# Tuning a minibinder against an MmcQ/YjbR family protein

The target is an MmcQ/YjbR family DNA-binding protein from Paenibacillus ginsengarvi.

Target sequence: MNSETVGLLQPFKEVKGLAITINDVRQIALSLPKTDEVEHWDKPSFRVNGKIYAVVQKDGVSVTVKTTREEREALTTFEPEIYSVPTNFQRLHYMIVNTERIRKDDFRSVLVRAWRLVASKHIVKTYDEQRSK

Starting 94-residue minibinder: MKTLSEIFRELFEEIKKDKKGDPTNAEKEFIKFVRFLKKFPDDDAKAFLIKLFFRRLKKDPELREYFTKHEKKFLKLFKSLGFSDEELKKLLKE

Backbone model:
């Protein structure tokens, strides 16, 4: 299926390139050193040494991720359709990511930074050294 | 050569020379972008924010016009942050 489908489904490439699945989330998270998946009340969570850096919400499309005040302010400013901060998160360092609107490479980037916030300095240093070889 | 702080200051001074009144929405968004860029400690996070800024330019004609007006200063800033000429050309075309 090729030209007719693409021409009829404008903008098909945009929709196809924006969504990621919960399996994508799991695969990316479990690729990061020392990540454990722990299910709690039907919500997959991803942790390093018991510290949560991501939680898949019950709607199956929202993922809560650990972040910094600066990063979430920037991301919600530039891509509010993807990143949001509920009012009750103002004193917490988390944001919500809409997996129906995010590109896989963007989600990977965001999730690696979330992981860095909870992983030990030693684990992060080892990870970074292996990537800069 | 010029430091990042000097580059930011020159760009802000150029913006102020063009306008003495209230800043436009595009100017406000750019000032926020530059302020975030200065605060991010991590080159990966800076690169990600720059990518998001270029995507914003595609969606916002007013911001795009503002960027084009000051293009040399923006490109100089991005090059000082480690972007290659090829990466910048790709981002500008897309």
């Amino acid at each position: 299926m090729n030209s007719e489908t693409v021409g009829l489904l404008q903008p098909f490439k945009e929709v196809k390139g924006l969504a990621i699945t919960i399996n994508d989330v799991r695969q990316i998270a479990l690729s990061l050193p020392k990540t454990d998946e722990v299910e709690h009340w039907d919500k997959p969570s991803f942790r390093v040494n018991g510290k949560i850096y991501a939680v898949v919400q019950k709607d199956g499309v929202s993922v809560t991720v650990k972040t910094t005040r600066e990063e979430r302010e920037a991301l919600t400013t530039f891509e509010p359709e993807i990143y949001s901060v509920p009012t009750n998160f103002q004193r917490l360092h988390y944001m919500i990511v809409n997996t129906e609107r995010i590109r896989k490479d963007d989600f990977r980037s965001v999730l690696v930074r979330a992981w860095r916030l909870v992983a030990s300095k030693h684990i992060v240093k080892t990870y970074d050294e292996q990537r800069s070889k | 050569m010029k430091t990042l702080s000097e580059i930011f200051r020159e760009l802000f001074e150029e913006i102020k020379k063009d306008k003495k009144g209230d800043p436009t929405n595009a100017e406000k968004e750019f000032i926020k972008f530059v302020r975030f860029l200065k605060k991010f400690p991590d080159d990966d996070a800076k690169a990600f924010l720059i990518k998001l800024f270029f995507r914003r330019l595609k969606k916002d004609p007013e911001l795009r016009e503002y960027f084009t007006k000051h293009e040399k200063k923006f490109l100089k800033l991005f090059k000082s942050l480690g972007f290659s000429d090829e990466e910048l050309k790709k981002l500008l075309k897309e």

The target's site is mostly helical, with nonpolar Ala74, Leu75 and Phe78 among charged residues such as Glu79, Asp106 and Arg113. All structures and outcomes here are computed predictions, untested by experiment. Every mutation is in the binder.

## Mutant 1

Phenylalanine 48 goes to leucine, leucine 52 to valine and arginine 64 to lysine. Phe48 lies against target Leu75, Asp106, Ser109, Val110 and Arg113, Leu52 only grazes the site, and Arg64 has no stable contact.

This mutant is predicted to bind better and becomes the running best. Leu48 keeps target Leu75 and Asp106, Val52 meets target Phe78 and Glu79, and binder Ala45 reaches target Arg113. Smaller side chains may let their helix settle closer.

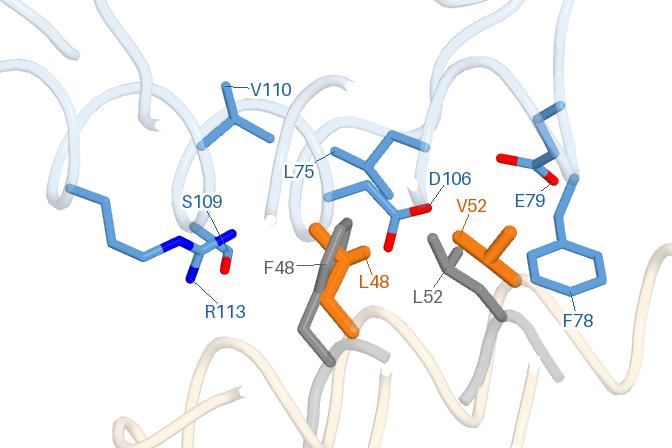
Phenylalanine 48 to leucine and leucine 52 to valine (old gray, new orange), with target residues including Leu75, Phe78 and Asp106 in blue. Each close-up shows one of several predicted models, with close polar atoms joined by dashes; a bond that most other predictions lack is treated as absent in the text.

## Mutant 2

Phenylalanine 33 goes to tyrosine and phenylalanine 36 to methionine. Both rings touch target Phe78, and Phe36 also covers target Glu73, Ala74 and Thr77.

The modelled interaction is greatly weakened. Tyr33 still meets target Phe78, but Met36 makes no lasting contact, so lost packing is a plausible cause.

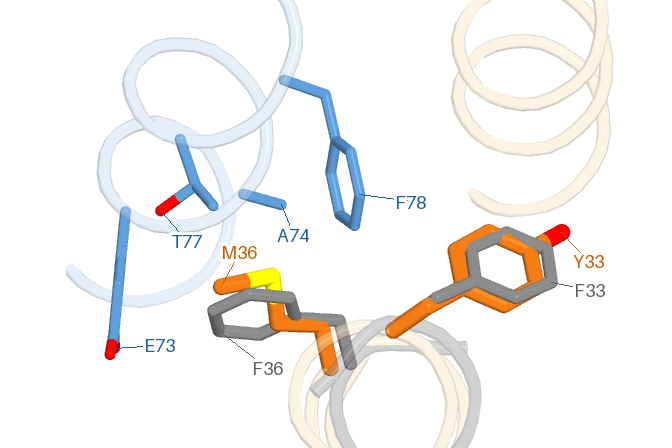
Phenylalanine 33 to tyrosine and phenylalanine 36 to methionine, with target Glu73, Ala74, Thr77 and Phe78.

## Mutant 3

Phenylalanine 40 goes to leucine and leucine 49 to phenylalanine. Phe40, in a loop, rests on target Glu70, Glu71 and Ala74; Leu49 touches target Phe78.

Predicted binding outperforms the running best, and both mutations carry forward. Leu40 retains the two glutamates, while Phe49 spans target Ala74 and Phe78, probably covering that nonpolar patch more fully.

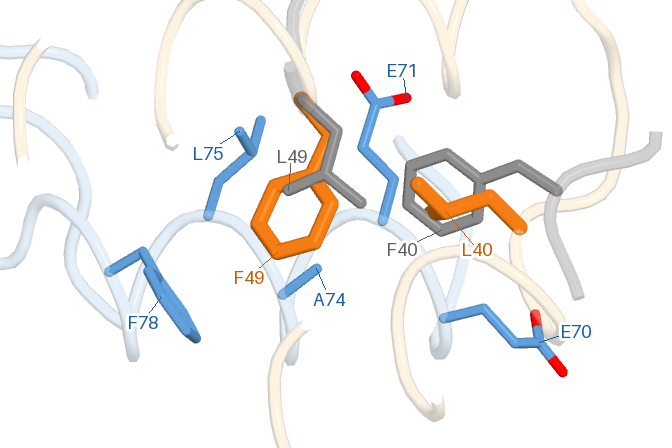
Phenylalanine 40 to leucine and leucine 49 to phenylalanine, with target Glu70, Glu71, Ala74 and Phe78.

## Mutant 4

Glutamate 29 goes to leucine, leucine 75 to valine and glutamate 87 to glutamine. Of these binder residues, only Glu29 even brushes the target, at Phe78.

This sequence is expected to bind far more loosely. The binder shifts, Leu29 finds no partner, and binder Phe36 loses target Glu73 and Thr77. The contacts do not explain the shift.

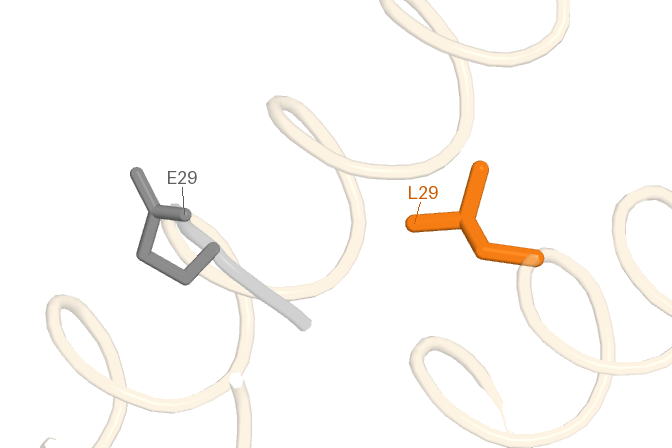
Glutamate 29 to leucine, with the old binder laid onto the new pose and no target residue close enough to draw.

## Mutant 5

Glutamate 29 to leucine now accompanies phenylalanine 36 to leucine. Glu29 skims target Phe78, while Phe36 covers target Glu73, Ala74, Thr77 and Phe78.

The prediction is that the pair weakens binding. The binder moves, and neither leucine holds a contact. Leu29 is common to both shifted mutants, making it a suspect, though it is not tested alone.

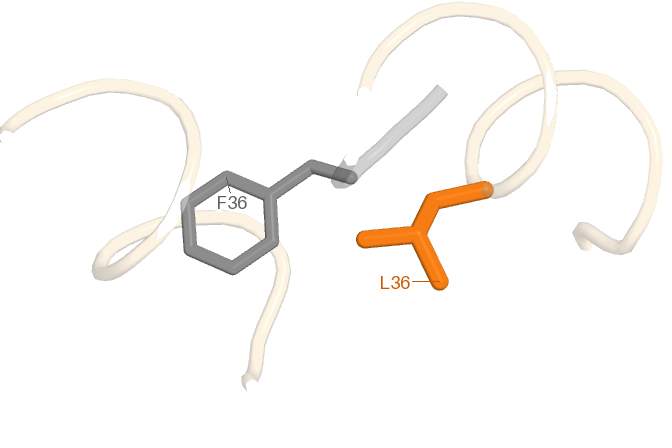
Phenylalanine 36 to leucine, with the old binder laid onto the new pose and no target residue near enough to show.

## Mutant 6

Leucines 4 and 92 go to alanine, glutamate 29 to aspartate and leucine 75 to valine. These binder leucines have no regular target contact, and Glu29 grazes target Phe78.

The computed interface binds better, making this the running best. Asp29 likewise only grazes target Phe78, so the contacts leave the gain unexplained.

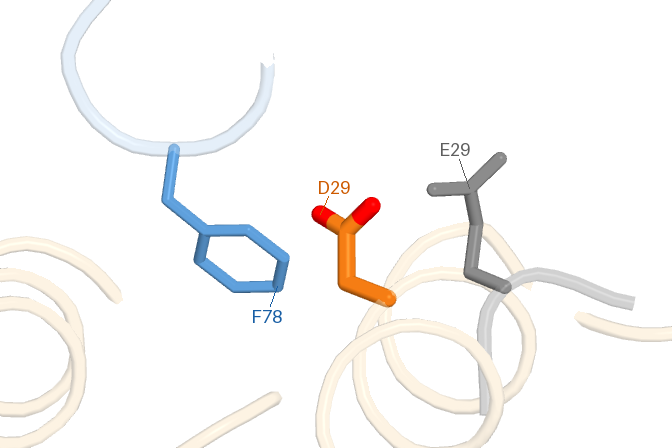
Glutamate 29 to aspartate, with target Phe78.

## Mutant 7

Leucine 48 goes to tyrosine and valine 52 to lysine, both in the third helix. Leu48 touches target Leu75 and Asp106; Val52 touches target Phe78 and Glu79.

The predicted interaction is severely weakened, and the binder cannot be placed reliably. Extra bulk and a charge may fit poorly against the nonpolar patch.

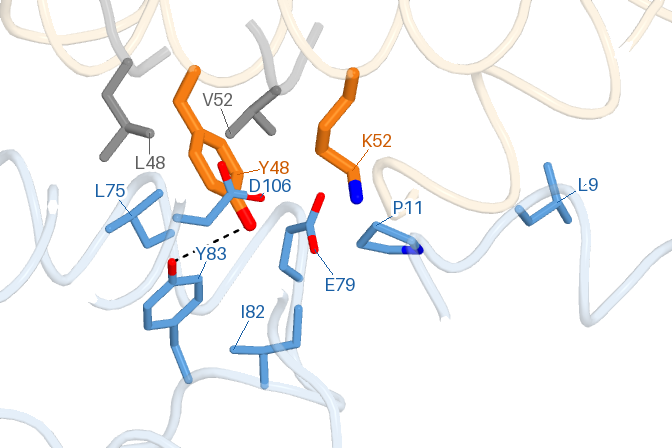
Leucine 48 to tyrosine and valine 52 to lysine, with target residues including Leu75, Glu79 and Asp106.

## Mutant 8

Phenylalanine 36 goes to tyrosine, leucine 40 to glycine, aspartate 44 to serine and leucine 48 to valine. The three nonpolar residues line the target helix from Glu70 to Phe78, and Asp44 has a backbone hydrogen bond with target Arg113.

Modelled binding falls far below the running best. Tyr36 hydrogen-bonds to target Glu73 but leaves Phe78, Gly40 loses contact, Ser44 only skims target Arg113, and Val48 moves onto that arginine. The new bond apparently cannot repay the lost packing.

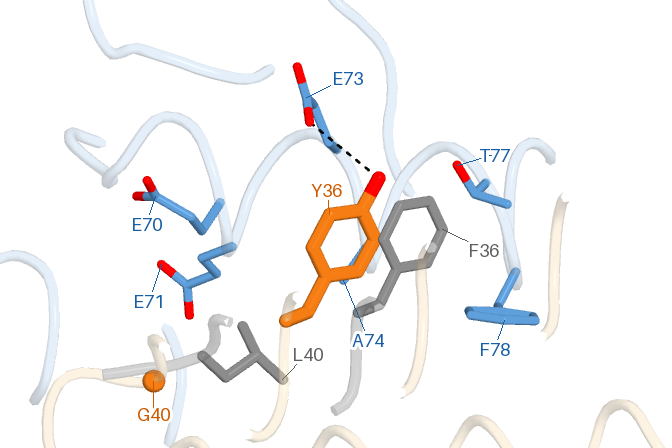
Phenylalanine 36 to tyrosine and leucine 40 to glycine, with target Glu70, Glu71, Glu73 and Phe78.

## Mutant 9

Phenylalanine 33 goes to glutamate, alanine 45 to isoleucine, lysine 51 to arginine and glutamate 94 to lysine. The originals contact target Phe78, Arg113, Asp106 and Arg103, respectively.

This sequence is predicted to bind much more loosely, with no dependable placement. A charge against target Phe78 or crowding at target Arg113 could be responsible.

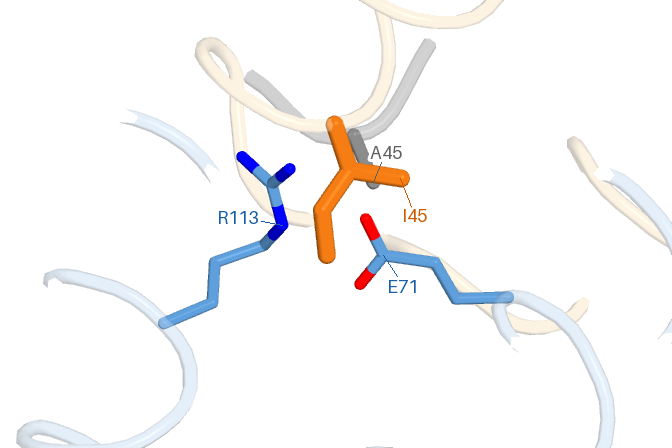
Alanine 45 to isoleucine, laid onto the earlier pose, with target Glu71 and Arg113.

## Mutant 10

Aspartate 44 goes to glutamate, phenylalanine 53 to histidine, arginine 55 to lysine and glutamate 94 to proline. Asp44 and Glu94 hydrogen-bond with target arginines, Phe53 touches target Phe78, and Arg55 forms salt bridges with target Glu79 and Asp106.

The expectation is that binding weakens sharply. No trustworthy arrangement emerges. Histidine may be too polar here, and lysine may not bridge both acids as arginine's broad tip does.

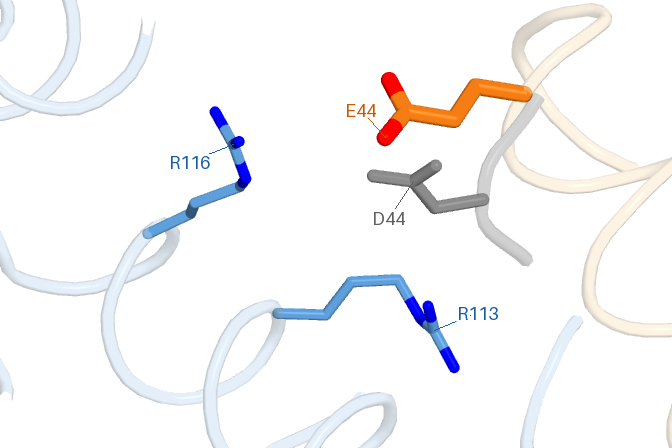
Aspartate 44 to glutamate, laid onto the earlier pose, with target Arg113 and Arg116.

## Mutant 11

Phenylalanines 49 and 74 go to leucine, arginine 56 to phenylalanine and glutamate 94 to serine. Phe49 and Arg56 touch target Phe78, Glu94 bonds with target Arg103, and binder Phe74 has no stable contact.

The modelled interface binds far worse. The binder shifts: Leu49 meets target Leu75 instead of Ala74 and Phe78, Phe56 keeps target Phe78, and Ser94 disengages. Losing the ring at 49 plausibly contributes.

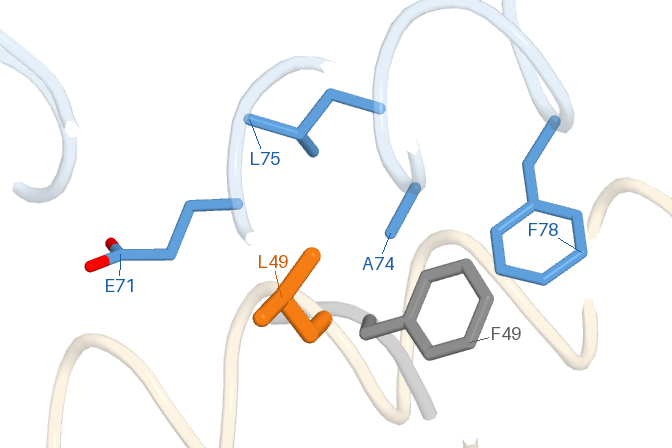
Phenylalanine 49 to leucine, with target Glu71, Ala74, Leu75 and Phe78.

## Mutant 12

Serine 5 goes to aspartate and phenylalanine 36 to leucine. Ser5 has no target partner, whereas Phe36 covers target Glu73, Ala74, Thr77 and Phe78.

The predicted interaction is roughly preserved, and the running best stays. Leu36 rests on target Glu70, Glu73 and Ala74, and binder Arg35 gains a salt bridge with target Glu73. A ring at 36 therefore seems dispensable, adding to the suspicion of Leu29 in mutant 5.

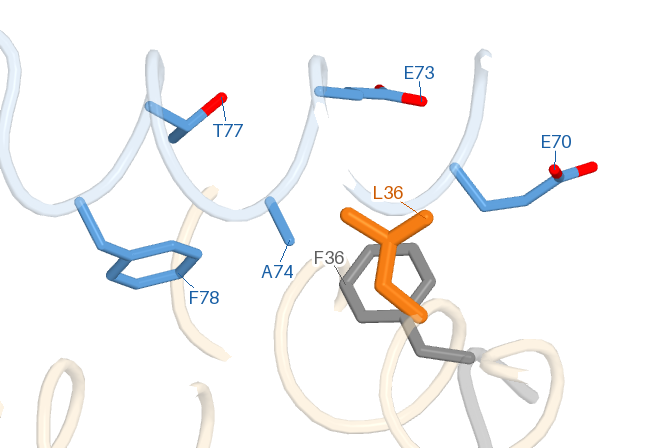
Phenylalanine 36 to leucine, with target Glu70, Glu73, Ala74 and Phe78.

## Mutant 13

Aspartate 29 goes to serine, valine 52 to asparagine and phenylalanine 53 to methionine. Val52 and Phe53 press against target Phe78, which Asp29 merely brushes.

Computed binding badly underperforms the running best. Ser29 still brushes that ring, but Asn52 and Met53 leave it, and binder Arg55 loses its bridge to target Glu79. Reduced nonpolar cover is a likely reason.

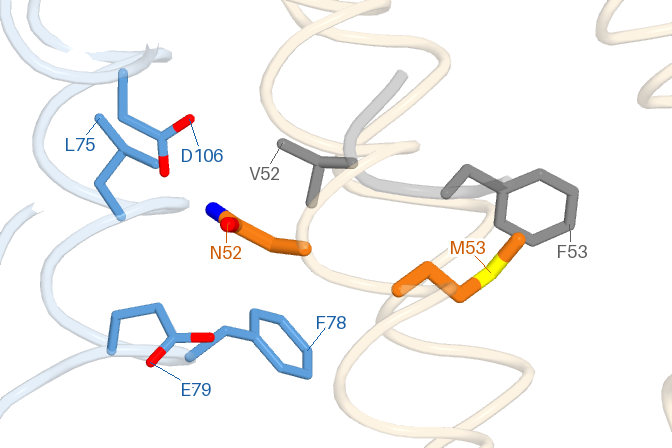
Valine 52 to asparagine and phenylalanine 53 to methionine, with target Leu75, Phe78, Glu79 and Asp106.

## Mutant 14

Leucine 40 goes to glutamate, phenylalanine 49 to glutamine and arginine 56 to valine. Leu40 touches target Glu70 and Glu71; the others touch target Phe78.

This sequence is expected to bind more loosely. In a shifted pose, Glu40 pairs with target Arg113, Gln49 hydrogen-bonds to the backbone of target Glu71, and Val56 keeps target Phe78. The polar gains seem not to offset lost nonpolar packing.

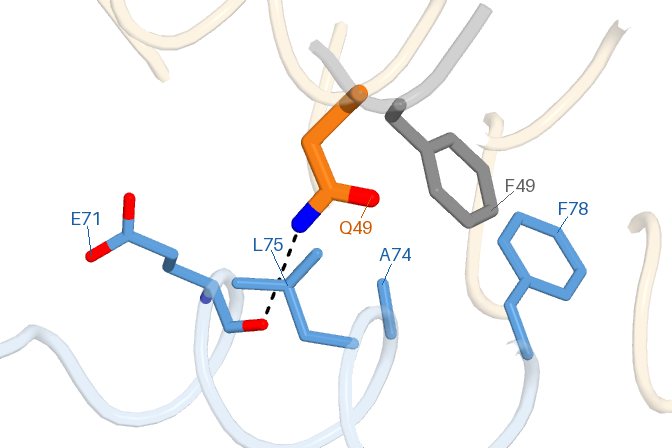
Phenylalanine 49 to glutamine, with target Glu71, Ala74, Leu75 and Phe78.

## Mutant 15

Phenylalanine 36 goes to histidine, leucine 40 to isoleucine, arginine 55 to serine and arginine 56 to glutamine. Phe36 and Arg56 touch target Phe78, Leu40 meets target Glu70 and Glu71, and Arg55 bridges target Glu79 and Asp106.

The prediction is that these mutations greatly weaken binding, leaving the pose uncertain. Serine cannot form those salt bridges, which may be part of the cause.

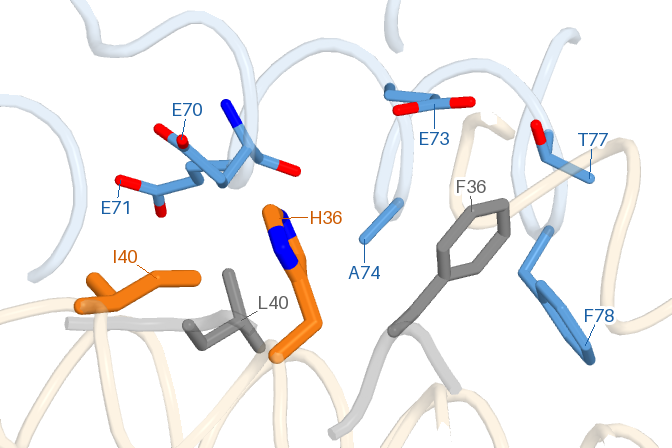
Phenylalanine 36 to histidine and leucine 40 to isoleucine, laid onto the earlier pose, with target Glu70, Ala74 and Phe78.

## Mutant 16

Phenylalanine 36 goes to methionine, leucine 40 to asparagine and arginine 55 to glutamine. The first two lie along the target helix bearing Ala74, while Arg55 pairs with target Glu79 and Asp106.

This interface is predicted to bind far worse. Met36 keeps most of its partners, but Asn40 loses contact and Gln55 scarcely reaches the acids. Lost loop packing and charge pairing probably both matter.

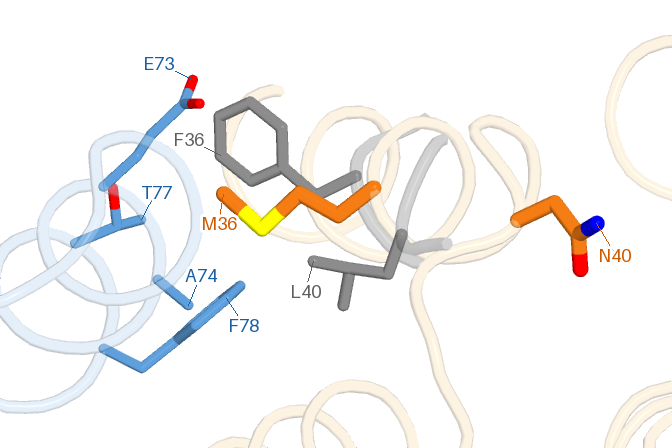
Phenylalanine 36 to methionine and leucine 40 to asparagine, with the old binder laid onto the new pose beside target Glu73, Ala74, Thr77 and Phe78.

## What this target wants

The overall best is mutant 6, which inherits the mutations of mutants 1 and 3 and is predicted to bind far better than the start.

Final sequence: MKTASEIFRELFEEIKKDKKGDPTNAEKDFIKFVRFLKKLPDDDAKALFIKVFFRRLKKDPELKEYFTKHEKKFVKLFKSLGFSDEELKKLAKE

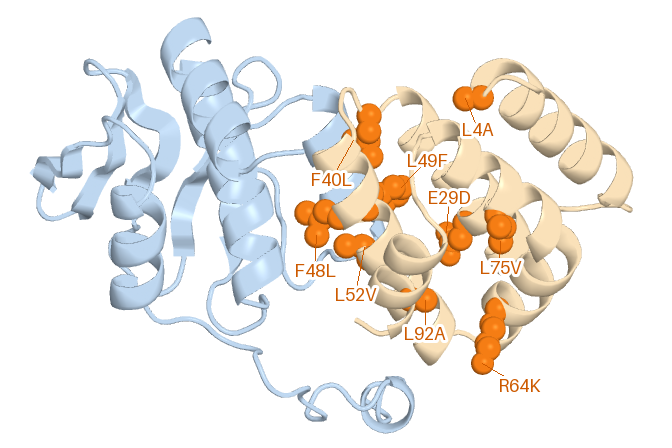
The final complex, with the target pale blue, the binder pale orange and side chains that differ from the start as orange spheres.

The predictions favor nonpolar cover for target Ala74, Leu75 and Phe78. On the binder, that means phenylalanines at 33, 49 and 53, phenylalanine or leucine at 36, and compact Leu48 and Val52, with Leu40 alongside. Around this patch they favor complementary charge: binder Lys51, Arg55 and Lys59 facing the target's Asp106, Glu79 and Glu81.

They disfavor polar replacements at binder positions 40, 49 and 52, leucine at 29, and giving up Arg55. Because the mutations always come in groups, each of these single-position preferences remains an inference.